# Recognizing a bacterial nucleotidyl transferase domain with a nanobody

A surface that mixes carboxylates with hydrophobic side chains poses a double problem. A binder must replace the water it strips from the charged groups with suitable polar partners, while fitting the nonpolar groups closely enough to gain from burying them. Such a site, built from strands, helices and loops, was the target here, on a bacterial polymerase nucleotidyl transferase domain-containing protein.

Target sequence: MKSDEALERLRIHKAILARRFGVTRLALFGSTARDGAASDSDMDILVAFDGPANSKRYFGLQFYLEDLFGCPVDLVTEKALRNELRPYVEREAIYVW

Starting nanobody: QVQLVESGGGSVQAGGSLRLSCAASGRTFGIYLMAWFRQAPGKERENVAVILWRTGSQYYAESVKGRFTISRDNAKNTVYLQMNSLKPEDTAVYYCAAYTREFGGDSIFENEKYWGQGTQVTVSS

Predicted starting complex, target first:
Amino acid sequence: MKSDEALERLRIHKAILARRFGVTRLALFGSTARDGAASDSDMDILVAFDGPANSKRYFGLQFYLEDLFGCPVDLVTEKALRNELRPYVEREAIYVW
Amino acid sequence: QVQLVESGGGSVQAGGSLRLSCAASGRTFGIYLMAWFRQAPGKERENVAVILWRTGSQYYAESVKGRFTISRDNAKNTVYLQMNSLKPEDTAVYYCAAYTREFGGDSIFENEKYWGQGTQVTVSS
Repeated sequence: MKSDEALERLRIHKAILARRFGVTRLALFGSTARDGAASDSDMDILVAFDGPANSKRYFGLQFYLEDLFGCPVDLVTEKALRNELRPYVEREAIYVW
Repeated sequence: QVQLVESGGGSVQAGGSLRLSCAASGRTFGIYLMAWFRQAPGKERENVAVILWRTGSQYYAESVKGRFTISRDNAKNTVYLQMNSLKPEDTAVYYCAAYTREFGGDSIFENEKYWGQGTQVTVSS
């Protein structure tokens, strides 16, 4: 899926993501953000939540996004994005909101 | 609890290759990324490569890009680091790390990070 298509779908679903899952920030990164031409490749998504996230909220969002995109999704929280992924994300992330 | 066991370290001449392995065991269901780090004498531990567990997306430090490849074998719960075109500057103890999602009742996500014991890589000129 191209990055433009992914971003548009995320923008259309913004209200649902915020209301059902408490999403406050969301960005696309990785190979889809870089060129969007890799057809069946992965979807790497950075997320922030408005409050405590439990396994239900986290995996509920992951399933929702996988259904939305029709492909596997890696959902990375901003808190987990410390020093390990920060340089890669800072170069590539396309923030939806 | 996750246990990580590295293997494949050793001594090699510059320009050579090594393949490191890291086998994960225990409660591995929460792992969402694995990474390789290295620590040279007198230096801080630095990230070398990262693999996201669900998608297999790979990320590399600039100093190793094009020479190192991180990969995984889902059936064996194992990640690999293929190291090619090795340089003396790659001499270090290499550590495998696994990051698990741990969710508490507060607003802060506390991710558990597990380390292996490390494996020595020595590259002689």

All structures and outcomes described here were computed predictions, untested by experiment. Each variant was made from, and compared with, the best design up to that point, called the reference. Mutations always refer to the binder, and numbering is sequential along each chain, following no antibody scheme.

## Phe109Leu

Phe109Leu was predicted to be neutral and was not kept. In CDR3, Phe109 had rested against target Ala53. Leucine retained that contact, reached target Tyr58 and formed a main-chain hydrogen bond with Ala53, but the added contacts brought no clear advantage.

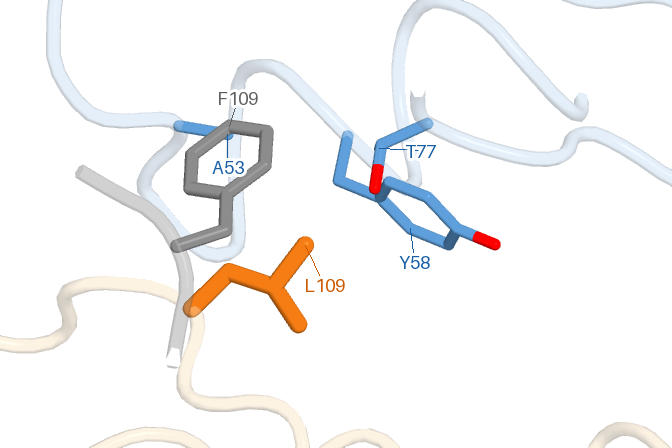
Phe109Leu near target Ala53, Tyr58 and Thr77, with the old side chain gray, the new one orange and target residues blue. These views use one predicted model apiece and draw its polar contacts as dashes; the description keeps to bonds found in a majority of the models.

## Tyr99Gly/Asp106Lys

This CDR3 pair was expected to hurt, and the variant could not be placed reliably on the target. Tyr99 had hydrogen-bonded to target Glu84, whereas Asp106 only grazed target Pro52 and Ala53. Losing the tyrosine was a plausible cause, though the charge reversal may have contributed.

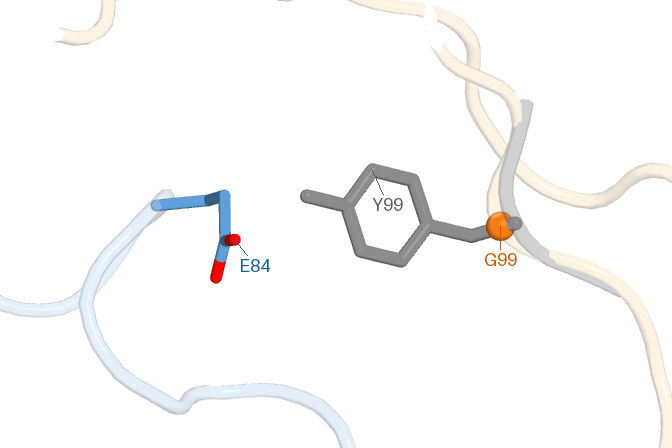
Tyr99Gly beside target Glu84.

## Ser57Met

Ser57Met was predicted to be damaging and left the binding mode uncertain. The serine, in CDR2, had hydrogen-bonded to target Asp44. Methionine is longer and has no hydroxyl, so it probably crowded the carboxylate without satisfying it.

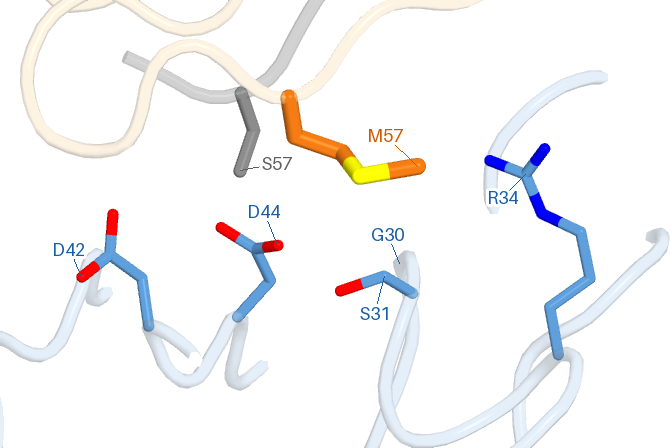
Ser57Met with target Gly30, Arg34, Asp42 and Asp44.

## Thr55Lys/Asp106Leu

Together these mutations were predicted to weaken binding, and no dependable complex emerged. Thr55 of CDR2 had hydrogen-bonded to target Asp44 and Asp74, while binder Asp106 was peripheral. Lysine offered a complementary charge, but may have been too long to replace a closely held hydroxyl.

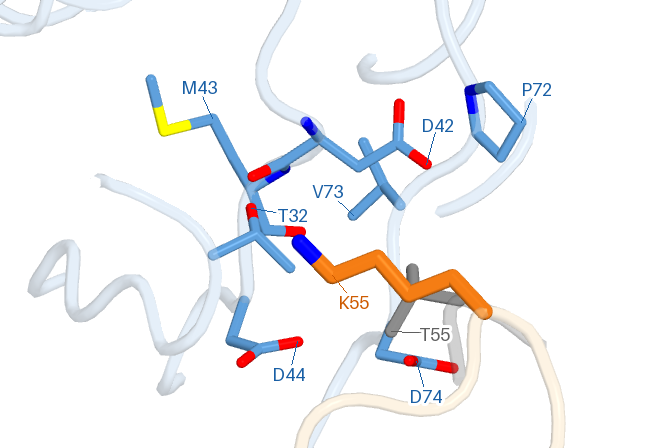
Thr55Lys among target Asp42, Asp44 and Asp74.

## Leu52Val/Phe103Gly

Shortening both side chains was predicted to be deleterious, with no well-defined complex. Leu52 of CDR2 had lain against target Asp44, Asp74 and Val76, and Phe103 of CDR3 had brushed target Ser55. Either lost packing or a more flexible CDR3 could have been responsible.

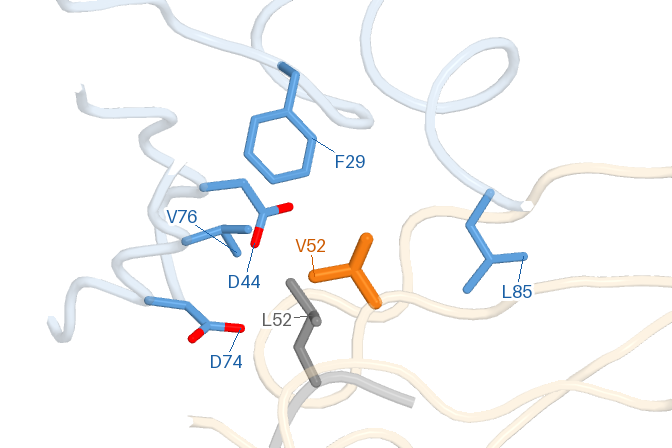
Leu52Val with target Phe29, Asp44, Asp74 and Val76.

## Ser57Lys/Asp106Val

This variant was expected to hurt, and its placement was unresolved. It removed the hydroxyl that had bonded to target Asp44, along with the binder's peripheral Asp106 charge. As with methionine, a long side chain seemed ill suited to position 57, even one carrying a positive charge.

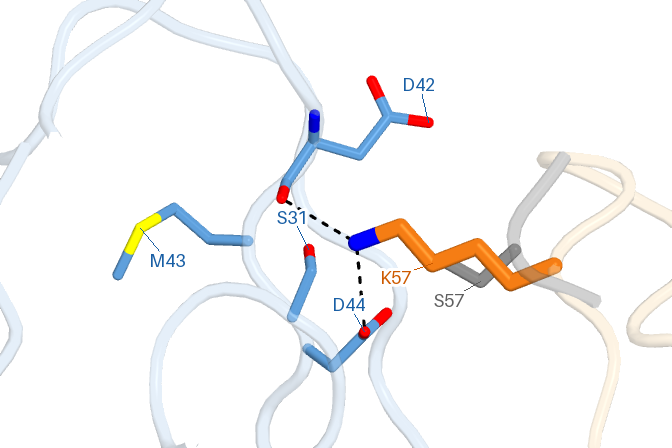
Ser57Lys near target Ser31, Asp42 and Asp44.

## Ser57Thr

Ser57Thr was predicted to be beneficial and became the reference. Threonine preserved the hydrogen bond to target Asp44, and its methyl branch may have helped hold the hydroxyl in place. Nearby, binder Thr55 settled against Asp44 but lost its hydrogen bonding to target Asp74, so the contacts alone did not explain the gain.

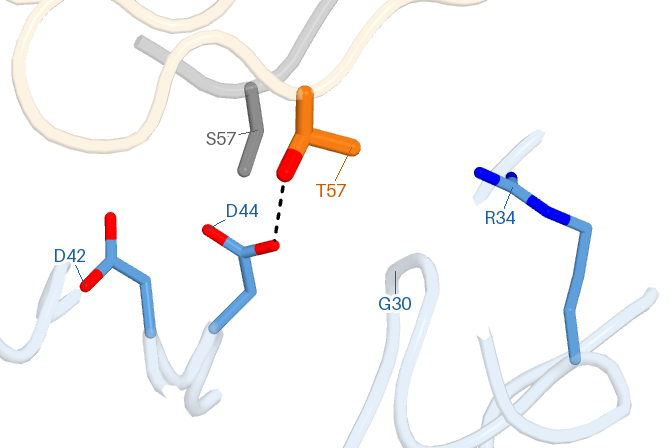
Ser57Thr beside target Gly30, Arg34, Asp42 and Asp44.

## Thr55Ser/Phe109Leu

The combination was predicted to strengthen binding, and both mutations were carried forward. Ser55 gave up threonine's packing against the target aspartates but kept the hydrogen bond to Asp44, while binder Arg54 gained a salt bridge to target Asp42. Phe109 had made no persistent contact in the reference; leucine engaged target Ala53 and Tyr58 as before. Its earlier neutral result came in a different background, so the credit could not be assigned.

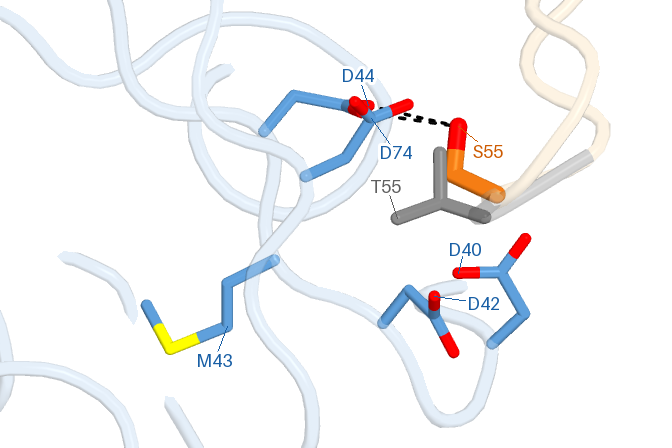
Thr55Ser with target Asp42, Asp44 and Asp74.

## Ser55Phe/Gly56Lys

These adjacent CDR2 mutations were predicted to be strongly deleterious. Phe55 lay against target Asp42, Val73 and Asp74 but could not hydrogen-bond to Asp44, and binder Arg54 lost its salt bridge to Asp42. Position 56 made no lasting contact before or after. Covering carboxylates with a nonpolar ring was probably costly, and replacing glycine may also have strained the loop.

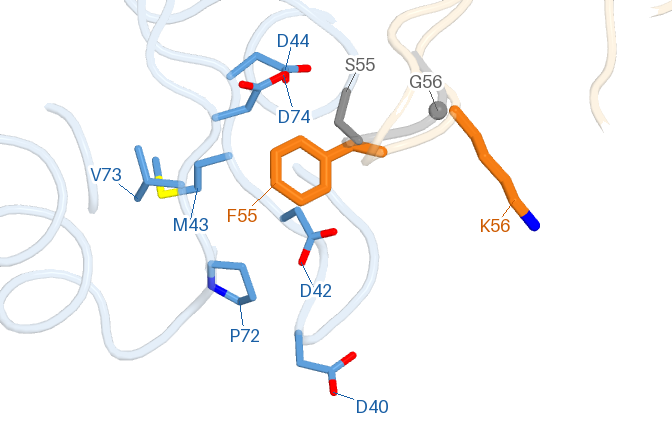
Ser55Phe/Gly56Lys near target Asp42, Asp44, Val73 and Asp74.

## Arg54Tyr/Tyr59Asn

This CDR2 pair was expected to hurt severely and gave no credible binding mode. Arg54 had formed salt bridges with target Asp42 and Glu66. Tyr59 had leaned on target Tyr88 and hydrogen-bonded to target Glu92. The variant thus removed both a charge and a well-placed ring, and either loss could have mattered.

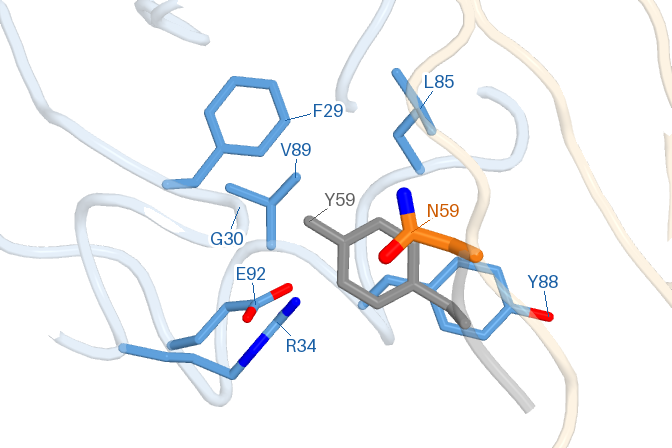
Tyr59Asn with target Tyr88, Val89 and Glu92.

## Tyr99Gln

On its own, Tyr99Gln was predicted to weaken binding. Glutamine still touched target Arg82, but exchanged the hydrogen bond to target Glu84 for one to the backbone of target Ala80. Binder Val50 also lost contact with target Tyr88. Consistent with the glycine variant, this suggested that tyrosine's ring and its reach to Glu84 were useful.

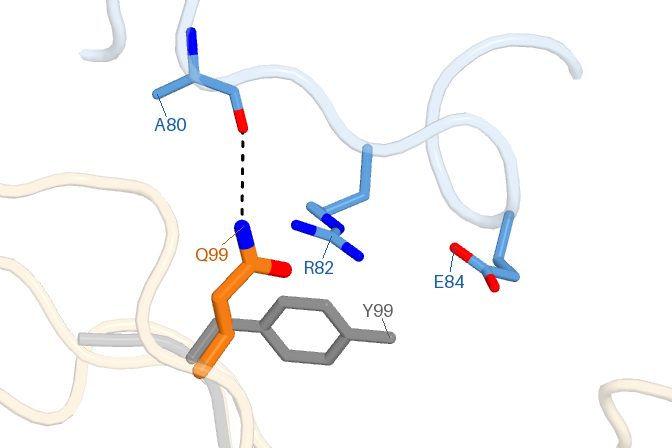
Tyr99Gln beside target Ala80, Arg82 and Glu84.

## Arg101Asn/Ser107Asp

Predicted to be advantageous, this CDR3 pair entered the reference. Asn101 kept a hydrogen bond to target Tyr58 while giving up arginine's salt bridge to target Asp74, which now hydrogen-bonded to binder Ser55. Ser107 had bonded to target Ser55 through the main chain; Asp107 bonded to both its backbone and its side chain and touched target Asn54. Aspartate often suits the start of a helix, as here, although its contribution was not isolated.

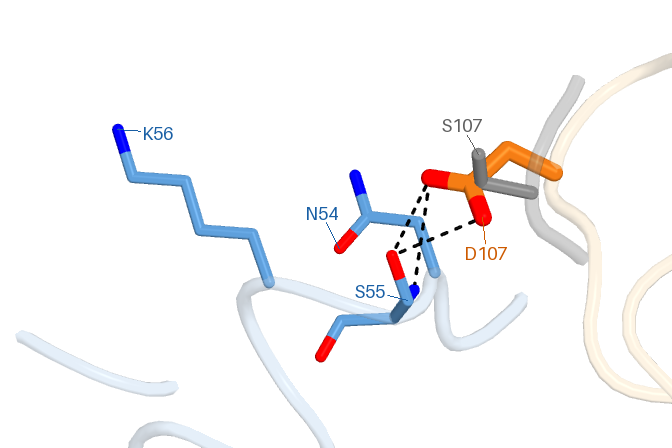
Ser107Asp with target Asn54, Ser55 and Lys56.

## Arg54Tyr/Tyr59Leu

These mutations were predicted to be highly damaging. Tyr54 stayed against target Asp74 but lost arginine's salt bridge to target Glu66 and its bond to the target Val73 backbone. Leu59 retained contact with target Tyr88 alone, losing Leu85 and Glu92. Because both Tyr59 replacements came with Arg54Tyr, the cost could not be divided between the positions.

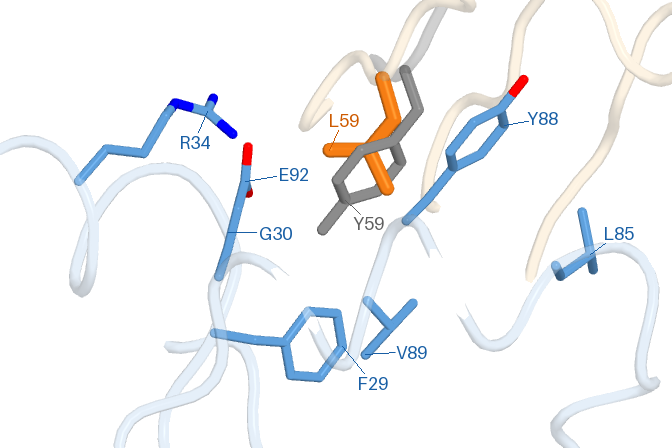
Tyr59Leu near target Leu85, Tyr88 and Glu92.

## Leu52Phe/Arg54Ile

This pair was expected to help and was carried forward. Leu52 had touched target Phe29, Asp44 and Leu85, whereas phenylalanine met a wholly nonpolar set, Phe29, Val76 and Val89. Ile54 lay along target Pro72, Val73 and Asp74, bonding to Asp74 through its backbone. Better hydrophobic fit at one or both positions apparently outweighed the lost salt bridge to target Glu66.

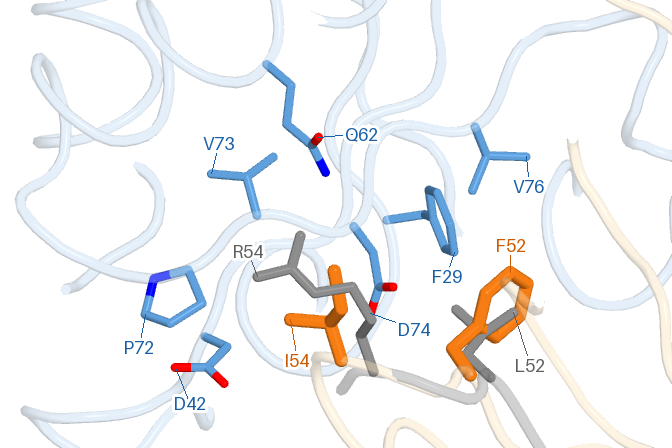
Leu52Phe/Arg54Ile with target Phe29, Pro72, Val73, Asp74 and Val76.

## Tyr32Leu/Thr57Ser

The double mutation was predicted to be deleterious. In CDR1, Tyr32 had touched target Ala80 and bonded to its backbone; leucine contacted target Val76 instead. Ser57 kept the bond to target Asp44 and added one to the target Ser31 backbone, but binder Ala61 lost its bond to target Tyr88. Undoing the earlier threonine gain and removing the ring were both plausible costs.

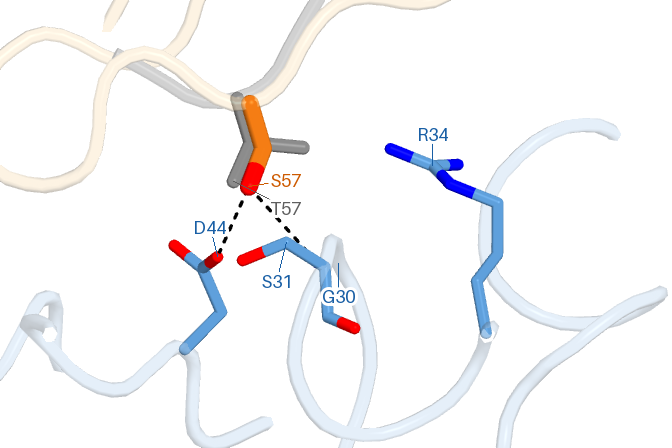
Thr57Ser near target Gly30, Ser31, Arg34 and Asp44.

## Tyr32Phe/Ile108Glu

Both changes together were predicted to be tolerated, leaving the reference unchanged. Phe32 lost the hydrogen bond to target Ala80 but stayed against that residue and reached target Val76. In CDR3, Glu108 touched target Pro52 as isoleucine had. The Tyr32 hydroxyl therefore seemed dispensable in this setting.

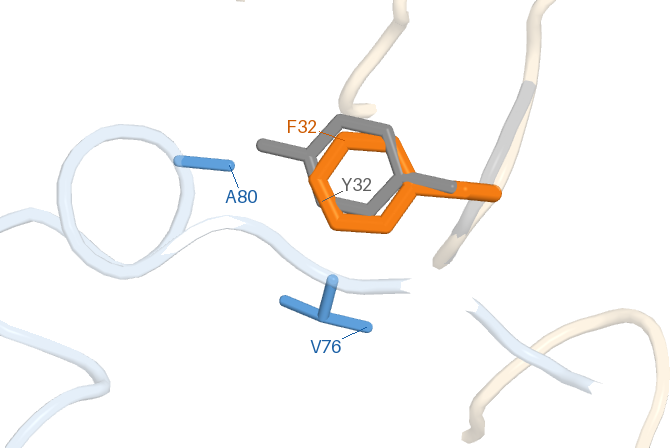
Tyr32Phe beside target Val76 and Ala80.

## Ser55His/Ile108Val

This variant was predicted to weaken binding. His55 found hydrogen bonds to target Asp42 and the backbones of target Met43 and Pro72, but lost serine's side-chain bonds to target Asp44 and Asp74. Val108 only skimmed target Pro52, where isoleucine had rested. The new bonds may have been poor substitutes, though the shorter valine could have shared the cost.

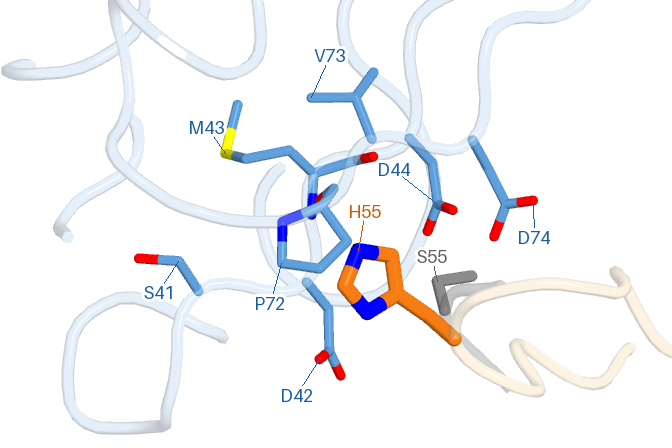
Ser55His among target Asp42, Met43, Asp44, Pro72 and Asp74.

## The resulting design

The best design carried Leu52Phe/Arg54Ile/Thr55Ser/Ser57Thr/Arg101Asn/Ser107Asp/Phe109Leu. Together these mutations were predicted to be highly beneficial relative to the start, and the interface was modelled with confidence.

Final sequence: QVQLVESGGGSVQAGGSLRLSCAASGRTFGIYLMAWFRQAPGKERENVAVIFWISGTQYYAESVKGRFTISRDNAKNTVYLQMNSLKPEDTAVYYCAAYTNEFGGDDILENEKYWGQGTQVTVSS

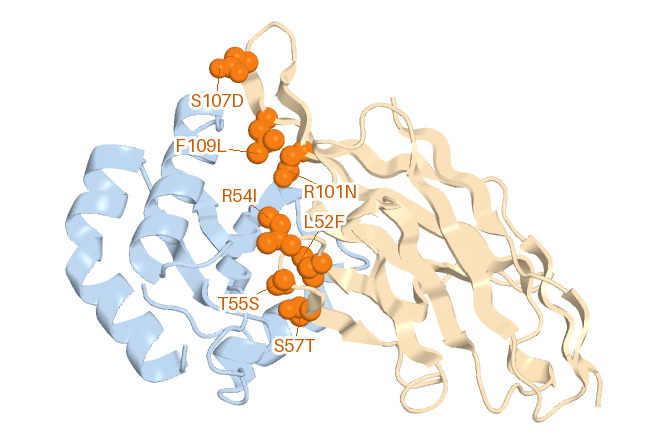
The final complex, with the target pale blue, the binder pale orange and side chains that differ from the start as orange spheres.

## What the target asked of a binder

The predictions favored small hydroxyl side chains in CDR2 facing the target's aspartates: serine at 55 and threonine at 57, both bonded to target Asp44. Beside them, they favored the nonpolar pairing of Phe52, against target Phe29, Val76 and Val89, with Ile54, along target Pro72 to Asp74.

They also favored keeping binder Tyr59 against target Tyr88 and Glu92, binder Tyr99 within reach of target Glu84, and an aromatic ring at 32 over target Ala80. In CDR3, the short polar Asn101 and Asp107, with the nonpolar Leu109, suited the target stretch from Ala53 to Tyr58. Many of these preferences rested on paired mutations.

The changes to avoid were long or bulky residues at 55 and 57, loss of Tyr99, and replacement of Tyr59 together with Arg54Tyr. Variants that brought lysine to the acidic patch fared poorly, suggesting that side-chain size and hydrogen-bond geometry mattered more there than opposite charge.